# Mutating an antibody Fv against a LysR family regulator

The target comes from a LysR family transcriptional regulator of Enterobacteriaceae, one of a widespread group of bacterial DNA-binding proteins.

Target sequence: MVLLMLSEILNGNGMRHDFNDYVVFMAVAQECSFSRTAVRLGISASTLSHTIRRLEERVGMPLLMRTTRRVAVTEAGKQLLLTLEPGLARIEAGVTAL

Starting Fv: VH: DVQLQESGPSLVKPSQTLSLTCSVTGDSIADNGWSWIRKFPGNRLEYMGYVDPSGSTYYNPSLKSRISITRDTSKNQYYLDLNSVTTEDTATYYCANEDLDYWGQGTLVTVSA VL: DIVLTQSPATLSVTPGNSVSLSCRASQSIKDELHWYQQKSHESPRLLIKFVKNLHSGIPSRFSGSGSGTDFTLSINSVETEDFGMYFCQQSETDPLTFGGGTKLEIK

Predicted structure:
């Protein structure tokens, strides 16, 4: 499973898991706001929304939901974050130790 | 780039319903939230409401019994209906994205007998 | 509703000079304050989001500061294309509200 997922991420033939999509999701989950995340990442709100929708389509389920102007993480999104957050932290620690 | 264009009548009689269309190009309206704002003579801006990506709406309480915002994702358009207008509803009406990052050109609607 | 009070109502300035425009909120809006420019016969144009973040394409002579209830838009070395109306807008509490505007005009 992990090796297959990594192969799909590294394969650039039009159906790929872009690690940037997961980083965008983590940023939205942290900010709880599409607008603030768009500003922080320097991208348009439209681009941000499209990136999240594309990620959710690939995962096969919603990761975020809106309530009024606020954004909440779904149960599926929370489960995904349990993997993404330690993974990113490990990568960052590895880079810093250089 | 995303572009918004308001269209509809420029003159509406009192007691009628003001109906406007915002046509969106360059993105799907299903992925975003969309707002209506109006500017009165004298440069006062009033936020009217929005429709979010789920189709849920928010309306300014000052308008809540008279306002309706709807959308047609197949036409990539969203709409404003304002019921029972009076001359005090004379304003320039703008469509914009939900967070007001980008706006249409605006359309002046005059309410006059 | 949160009331945003802009001052002064009109500000006359010679091009090349710097100005500051004030926006004061009736209650704390944290950093949920945004700035727009509107020239005659045009739609509003976003300048700054969340107090200090310049929108894409906005010249660096524009800057913002403040928090809570007191906010400032600064224009360093005003250019002739900067004349027009300036509005602040808050997004902390629905309904979104706008200030009454400051007219920036040539002295």
């Amino acid at each position: 499973m992990v090796l297959l997922m990594l192969s799909e991420i590294l394969n650039g033939n039009g159906m790929r898991h872009d690690f940037n999509d997961y980083v965008v999701f983590m940023a939205v989950a942290q900010e709880c706001s599409f607008s603030r995340t768009a500003v922080r990442l320097g991208i348009s709100a439209s681009t941000l929304s499209h990136t999240i929708r594309r990620l959710e389509e690939r995962v096969g389920m919603p990761l975020l939901m809106r309530t009024t102007r606020r954004v909440a993480v779904t149960e599926a999104g929370k489960q995904l974050l349990l993997t993404l957050e330690p993974g990113l932290a490990r990568i960052e620690a590895g880079v810093t130790a250089l | 780039d995303v572009q918004l264009q308001e269209s509809g009548p420029s003159l509406v009689k009192p007691s009628q319903t003001l109906s406007l269309t915002c046509s969106v190009t360059g993105d799907s309206i299903a992925d975003n939230g969309w707002s209506w704002i109006r500017k009165f003579p004298g440069n006062r801006l009033e936020y009217m409401g929005y429709v979010d990506p789920s189709g849920s709406t928010y309306y300014n309480p000052s308008l809540k019994s008279r306002i309706s915002i709807t959308r047609d994702t197949s036409k990539n358009q969203y709409y404003l209906d304002l019921n029972s207008v009076t001359t005090e509803d004379t304003a320039t009406y703008y469509c914009a994205n939900e967070d007001l990052d980008y706006w249409g050109q605006g359309t002046l609607v005059t309410v006059s007998a | 509703d949160i009331v945003l009070t802009q001052s002064p109502a009109t500000l006359s300035v010679t091009p090349g000079n710097s100005v500051s425009l004030s926006c004061r909120a009736s209650q704390s809006i944290k950093d949920e304050l945004h700035w727009y420019q509107q020239k005659s016969h045009e739609s509003p144009r976003l300048l700054i989001k969340f107090v200090k973040n310049l929108h894409s394409g906005i010249p660096s002579r524009f800057s913002g500061s403040g928090s809570g209830t007191d906010f400032t838009l600064s224009i360093n070395s005003v250019e002739t294309e900067d004349f027009g109306m300036y509005f602040c807008q808050q997004s902390e509490t629905d309904p979104l509200t706008f200030g009454g505007g400051t007219k920036l005009e040539i002295k």

The site comprises helical residues S35, R36, V39, A45, S46, S49, H50 and R53, strand residue R66, and loop residues T67, T68 and R69. Antibody residues carry H: or L: for the heavy or light chain, while target residues have no prefix. Numbering is sequential along each chain. All structures and effects described here are computed predictions, untested by experiment.

Each mutant is made from, and compared with, the best design so far, called the parent.

## 1. L:D31S

Here L:D31S is examined, which replaces a CDR-L1 aspartate that forms a salt bridge with R36. Predicted binding is greatly diminished, and the mutant cannot be placed reliably on the target. Serine is short and neutral, so the lost charge pair is the likely cause. The parent is kept.

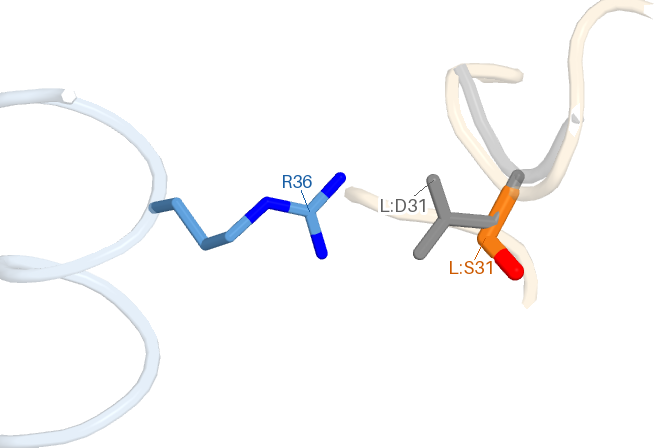
L:D31S is shown near R36, with the old side chain gray, the new one orange and target residues blue. Here and below, any dashes link polar atoms that lie close in one sampled model; a bond that most other predictions lack is treated as absent in the text.

## 2. H:N97Y and L:K49L

H:N97 in CDR-H3 grazes A45, and framework residue L:K49 lightly contacts S35 and V39. With tyrosine and leucine in their places, the predicted grip is far looser than before. No dependable binding arrangement emerges. Added bulk or the lost lysine could be responsible, but the two cannot be separated. Both mutations are discarded.

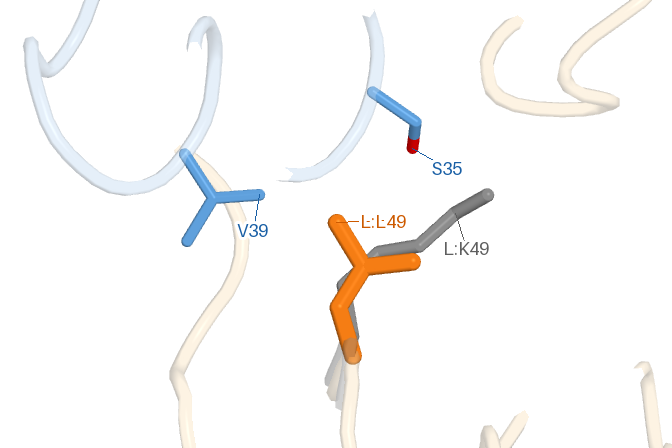
L:K49L is shown near S35 and V39, with the mutant overlaid on the parent's pose.

## 3. H:P53D

H:P53 in CDR-H2 rests against R66. In the H:P53D mutant, the modelled interaction is preserved. The aspartate leaves R66 and forms a salt bridge with R53, while H:D27 and H:D31 gain contacts with H50. These gains may only offset what the proline supplies, and the parent stands.

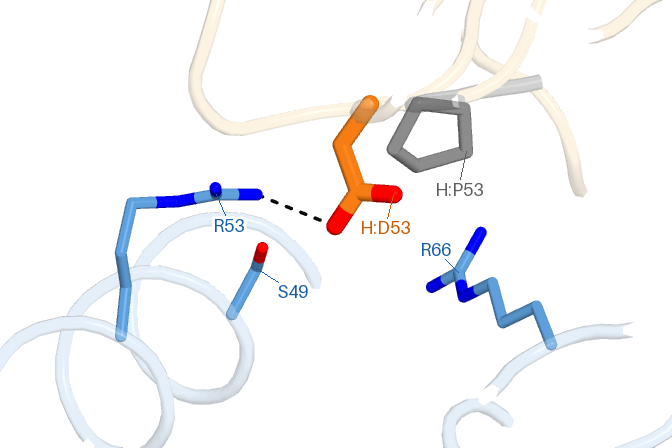
H:P53D is shown with S49, R53 and R66.

## 4. H:P53I and L:V51A

The proline beside R66 now becomes isoleucine, and L:V51, which has no lasting target contact, becomes alanine. According to the model, the pair likely has no effect on binding. Isoleucine also lies against R66, suggesting that another nonpolar side chain can fill this role. Neither mutation is kept.

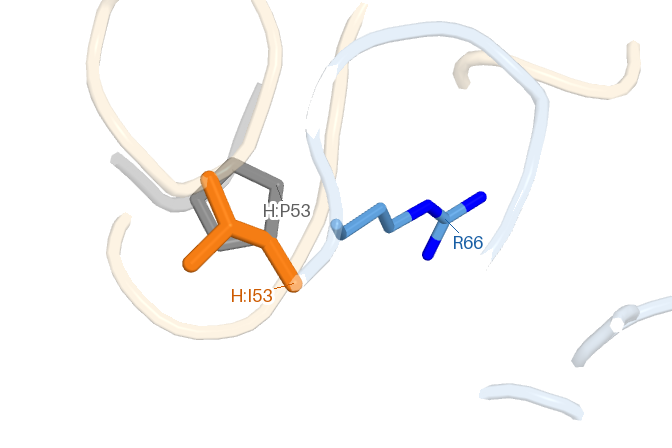
H:P53I is shown with R66.

## 5. H:P53D and L:D94A

H:P53D again replaces the proline at R66, while L:D94A removes a CDR-L3 salt bridge to R69. This mutant is predicted to perform worse than the parent and is dropped. Neither new residue holds a target contact, and H:Y47 loses its hydrogen bond to R69. Since H:P53D alone is neutral, the loss of L:D94 is the likelier cause.

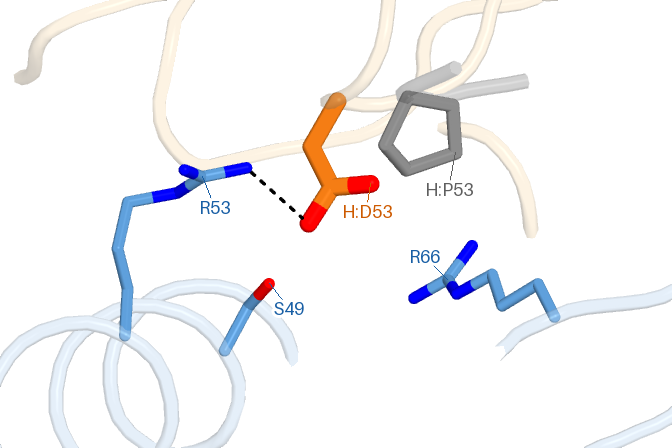
H:P53D is shown with S49, R53 and R66.

## 6. H:N32Q and H:Y50R

H:N32 in CDR-H1 hydrogen-bonds to S49, and H:Y50 in CDR-H2 lies against R69. With glutamine and arginine substituted, predicted binding improves. H:Q32 settles against S46, and H:R50 contacts R69 despite their like charges. R69 gains a hydrogen bond from the L:S91 backbone but loses its bonds to H:Y47 and H:E98. These contacts do not readily explain the gain, and neither mutation can be credited alone. This mutant becomes the parent.

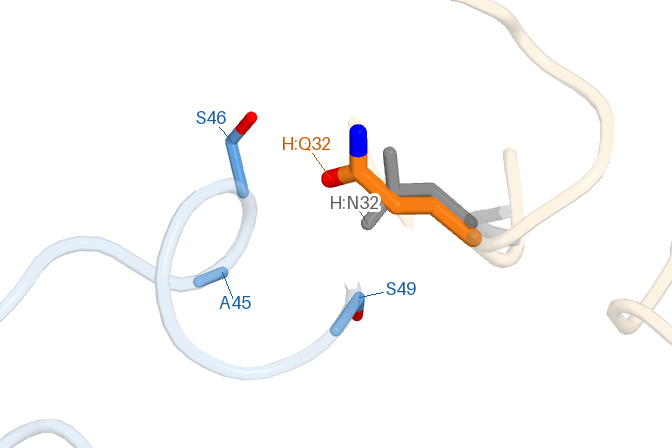
H:N32Q is shown with A45, S46 and S49.

## 7. H:R50E and H:Y58R

Here H:R50E reverses the charge beside R69, and H:Y58R replaces a tyrosine that brushes T68. Computed binding is essentially unaffected. H:E50 forms a salt bridge with R69, but H:R58, lying against T68, brings a new positive charge close by, and the L:S91 hydrogen bond disappears. The effects may cancel. The parent is retained.

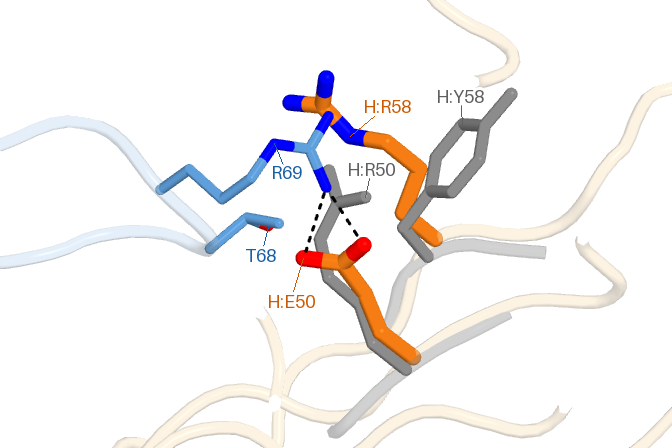
H:R50E and H:Y58R are shown with T68 and R69.

## 8. H:D52Q

H:D52 in CDR-H2 makes only glancing contact with R66, T67 and T68. The H:D52Q mutant's predicted grip is no tighter or looser than before. Glutamine hydrogen-bonds to the T68 backbone while H:R50 loses its packing against R69, apparently an even exchange. The aspartate stays.

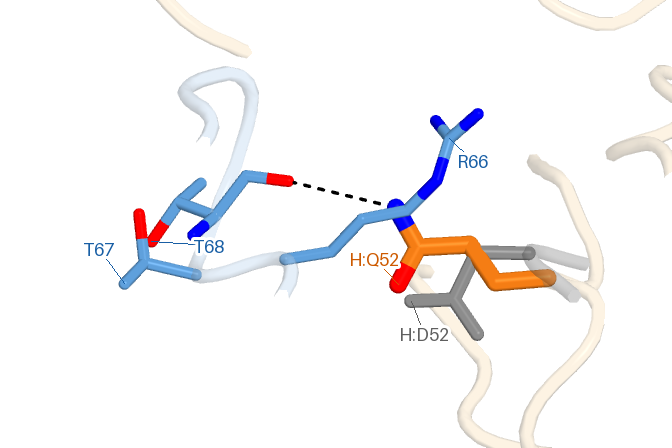
H:D52Q is shown with R66, T67 and T68.

## 9. H:D31I

H:D31 in CDR-H1 lies against R53 and forms a salt bridge with it. In the H:D31I mutant, the modelled interaction is strengthened. Isoleucine nestles against S49, H50 and R53, and its backbone hydrogen-bonds to S49. An exposed salt bridge competes with water, so broader packing along this helix plausibly outweighs it. This mutant becomes the parent.

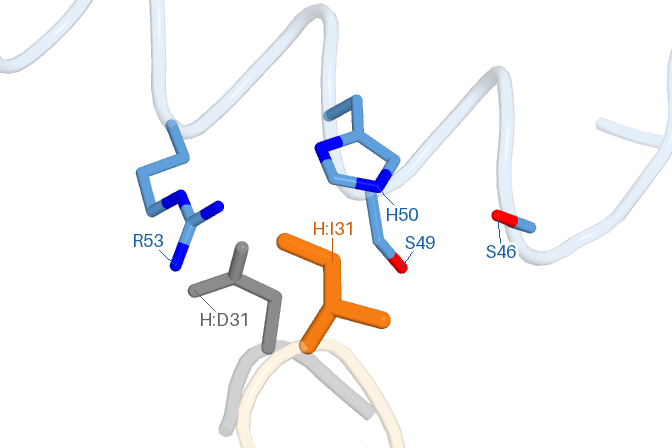
H:D31I is shown with S46, S49, H50 and R53.

## 10. H:D52Y

In the new parent, H:D52 contacts T67 and T68 and hydrogen-bonds to the T68 backbone. The model suggests that H:D52Y likely has no effect on binding. Tyrosine spans T67 to R69 and bonds to the R69 backbone instead, while H:S54, H:S56 and L:E92 gain contacts. Why these additions bring no benefit is unclear, and the mutation is not kept.

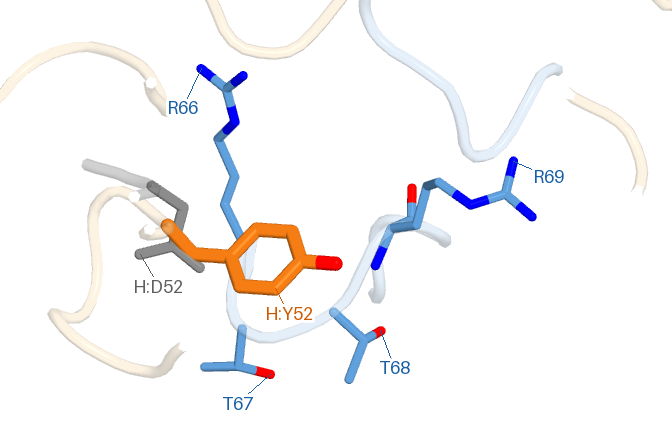
H:D52Y is shown with R66, T67, T68 and R69.

## 11. H:R50L and L:D94G

H:R50 lies against T68 and R69, and L:D94 pairs with the charge of R69. With leucine and glycine in their places, the mutant is predicted to perform far worse than the parent. Leucine only skims T68, and glycine scarcely reaches R69. As in mutant 5, losing the acid probably hurts, although reduced packing or glycine's flexibility may contribute. Both mutations are rejected.

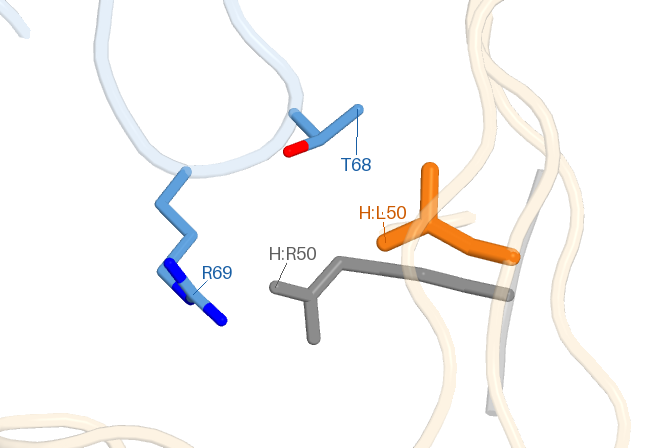
H:R50L is shown with T68 and R69.

## 12. H:Q32R

H:Q32 now sits in light contact with A45, S46 and S49. With H:Q32R, predicted binding suffers. Arginine presses against A45 and S46 and hydrogen-bonds to the A45 backbone, but H:I31 loses its backbone bond to S49. The larger residue may displace its neighbor, and its charge may suit this basic site poorly. Glutamine stays.

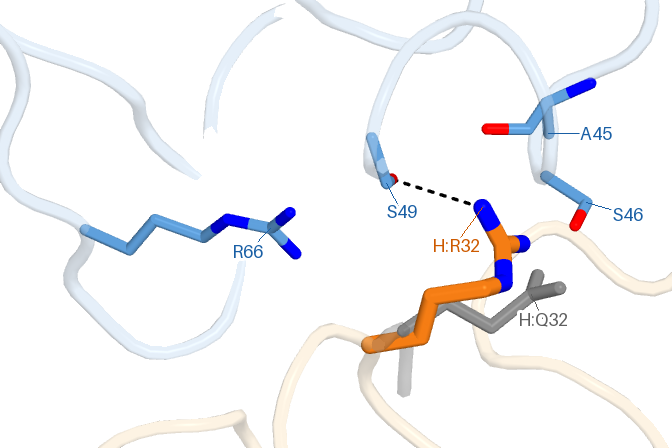
H:Q32R is shown with A45, S46, S49 and R66.

## 13. L:K49L and L:F50L

Here leucine replaces both L:K49, now resting on V39, and L:F50, whose ring covers S35, R36 and V39. Predicted binding is sharply diminished, with no reliable placement on the target. Losing the broad aromatic surface is a plausible cause, but L:K49L also appears in mutant 2 and could contribute to both losses. The parent is kept.

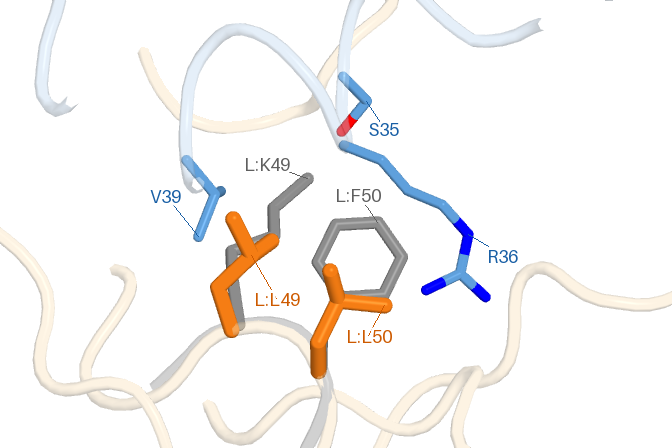
L:F50L and L:K49L are shown near S35, R36 and V39, with the mutant overlaid on the parent's pose.

## 14. H:S54H

H:S54 in CDR-H2 lies just within reach of R66 and T67. The H:S54H mutant's computed grip is about as tight as before. Histidine finds no lasting partner, although H:A30 and L:D94 gain contacts with R53 and R69, respectively. Position H:54 seems peripheral, and serine is retained.

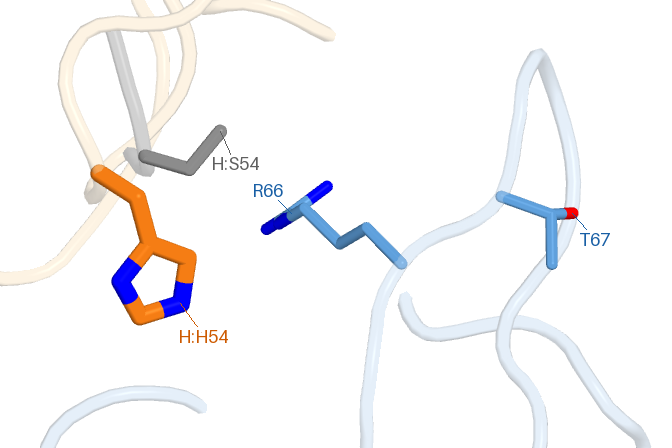
H:S54H is shown with R66 and T67.

## 15. H:D52I and L:E92D

H:D52 contacts T67 and T68, bonding to the latter's backbone, while L:E92 in CDR-L3 grazes R69. In the H:D52I, L:E92D mutant, the predicted interaction is strengthened. Isoleucine lies along R66, T67 and T68, and the L:D92 backbone hydrogen-bonds to R69. H:R50 exchanges its packing against R69 for a bond to the T68 backbone.

The loop thus gains a nonpolar neighbor while keeping a backbone partner, which may explain the gain. Contact area alone seems insufficient, since tyrosine at H:52 is neutral, and neither mutation is tested separately. Both are kept.

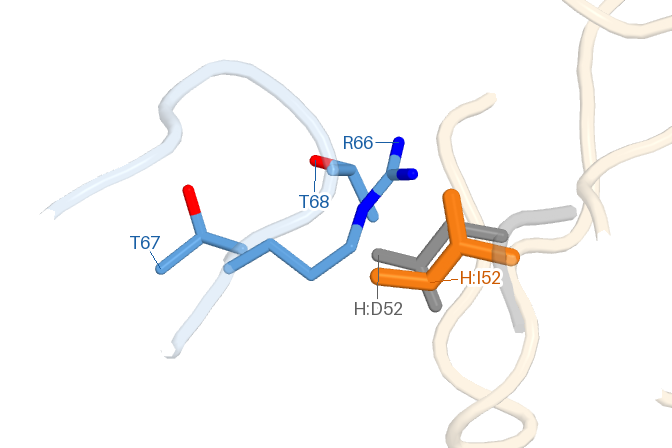
H:D52I is shown with R66, T67 and T68.

## The resulting design

Mutant 15 is the best design overall and is predicted to bind far better than the starting Fv. It carries H:D31I, H:N32Q, H:Y50R, H:D52I and L:E92D.

Final Fv: VH: DVQLQESGPSLVKPSQTLSLTCSVTGDSIAIQGWSWIRKFPGNRLEYMGRVIPSGSTYYNPSLKSRISITRDTSKNQYYLDLNSVTTEDTATYYCANEDLDYWGQGTLVTVSA VL: DIVLTQSPATLSVTPGNSVSLSCRASQSIKDELHWYQQKSHESPRLLIKFVKNLHSGIPSRFSGSGSGTDFTLSINSVETEDFGMYFCQQSDTDPLTFGGGTKLEIK

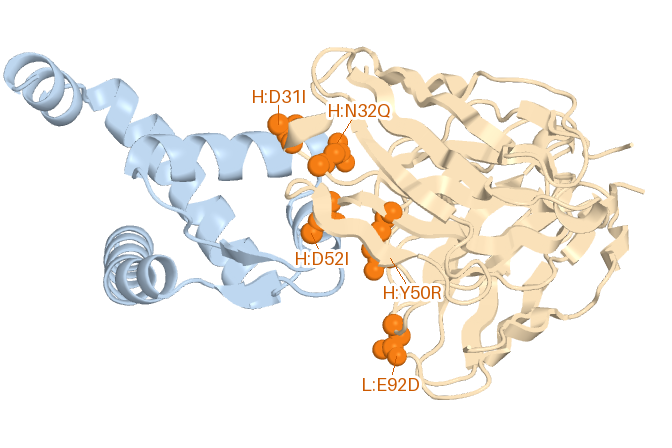
The final complex is shown with the target pale blue, the antibody pale orange and side chains that differ from the start as orange spheres.

## What this target wants from a binder

The predictions favor acids at selected arginines. L:D31 and L:E32 pair with R36, and H:E98 pairs with R66; only L:D31 is tested directly. L:D94 also seems worth keeping, since both mutants lacking it fare worse, although its salt bridge is not among the final contacts.

Elsewhere, they favor packing and hydrogen bonds, even on this positively charged surface. Isoleucine at H:31 suits the helix from S49 to R53, beside the bonds from H:D27 to S46 and H50. Aromatic L:F50 covers S35, R36 and V39, with L:K49 and L:N53 joining it at V39. Branched, nonpolar H:I52 and aromatic H:Y58 meet the target loop, H:R50 bonds to its backbone, and the L:S91 and L:D92 backbones hold R69. The support for H:R50 with H:Q32, and for H:I52 with L:D92, applies to each pair together.

The predictions argue against serine at L:31, arginine at H:32, and combinations that replace L:K49, L:F50 or L:D94. Positions H:53 and H:54 appear to tolerate change without rewarding it, so a new contact alone is no reason to expect tighter binding.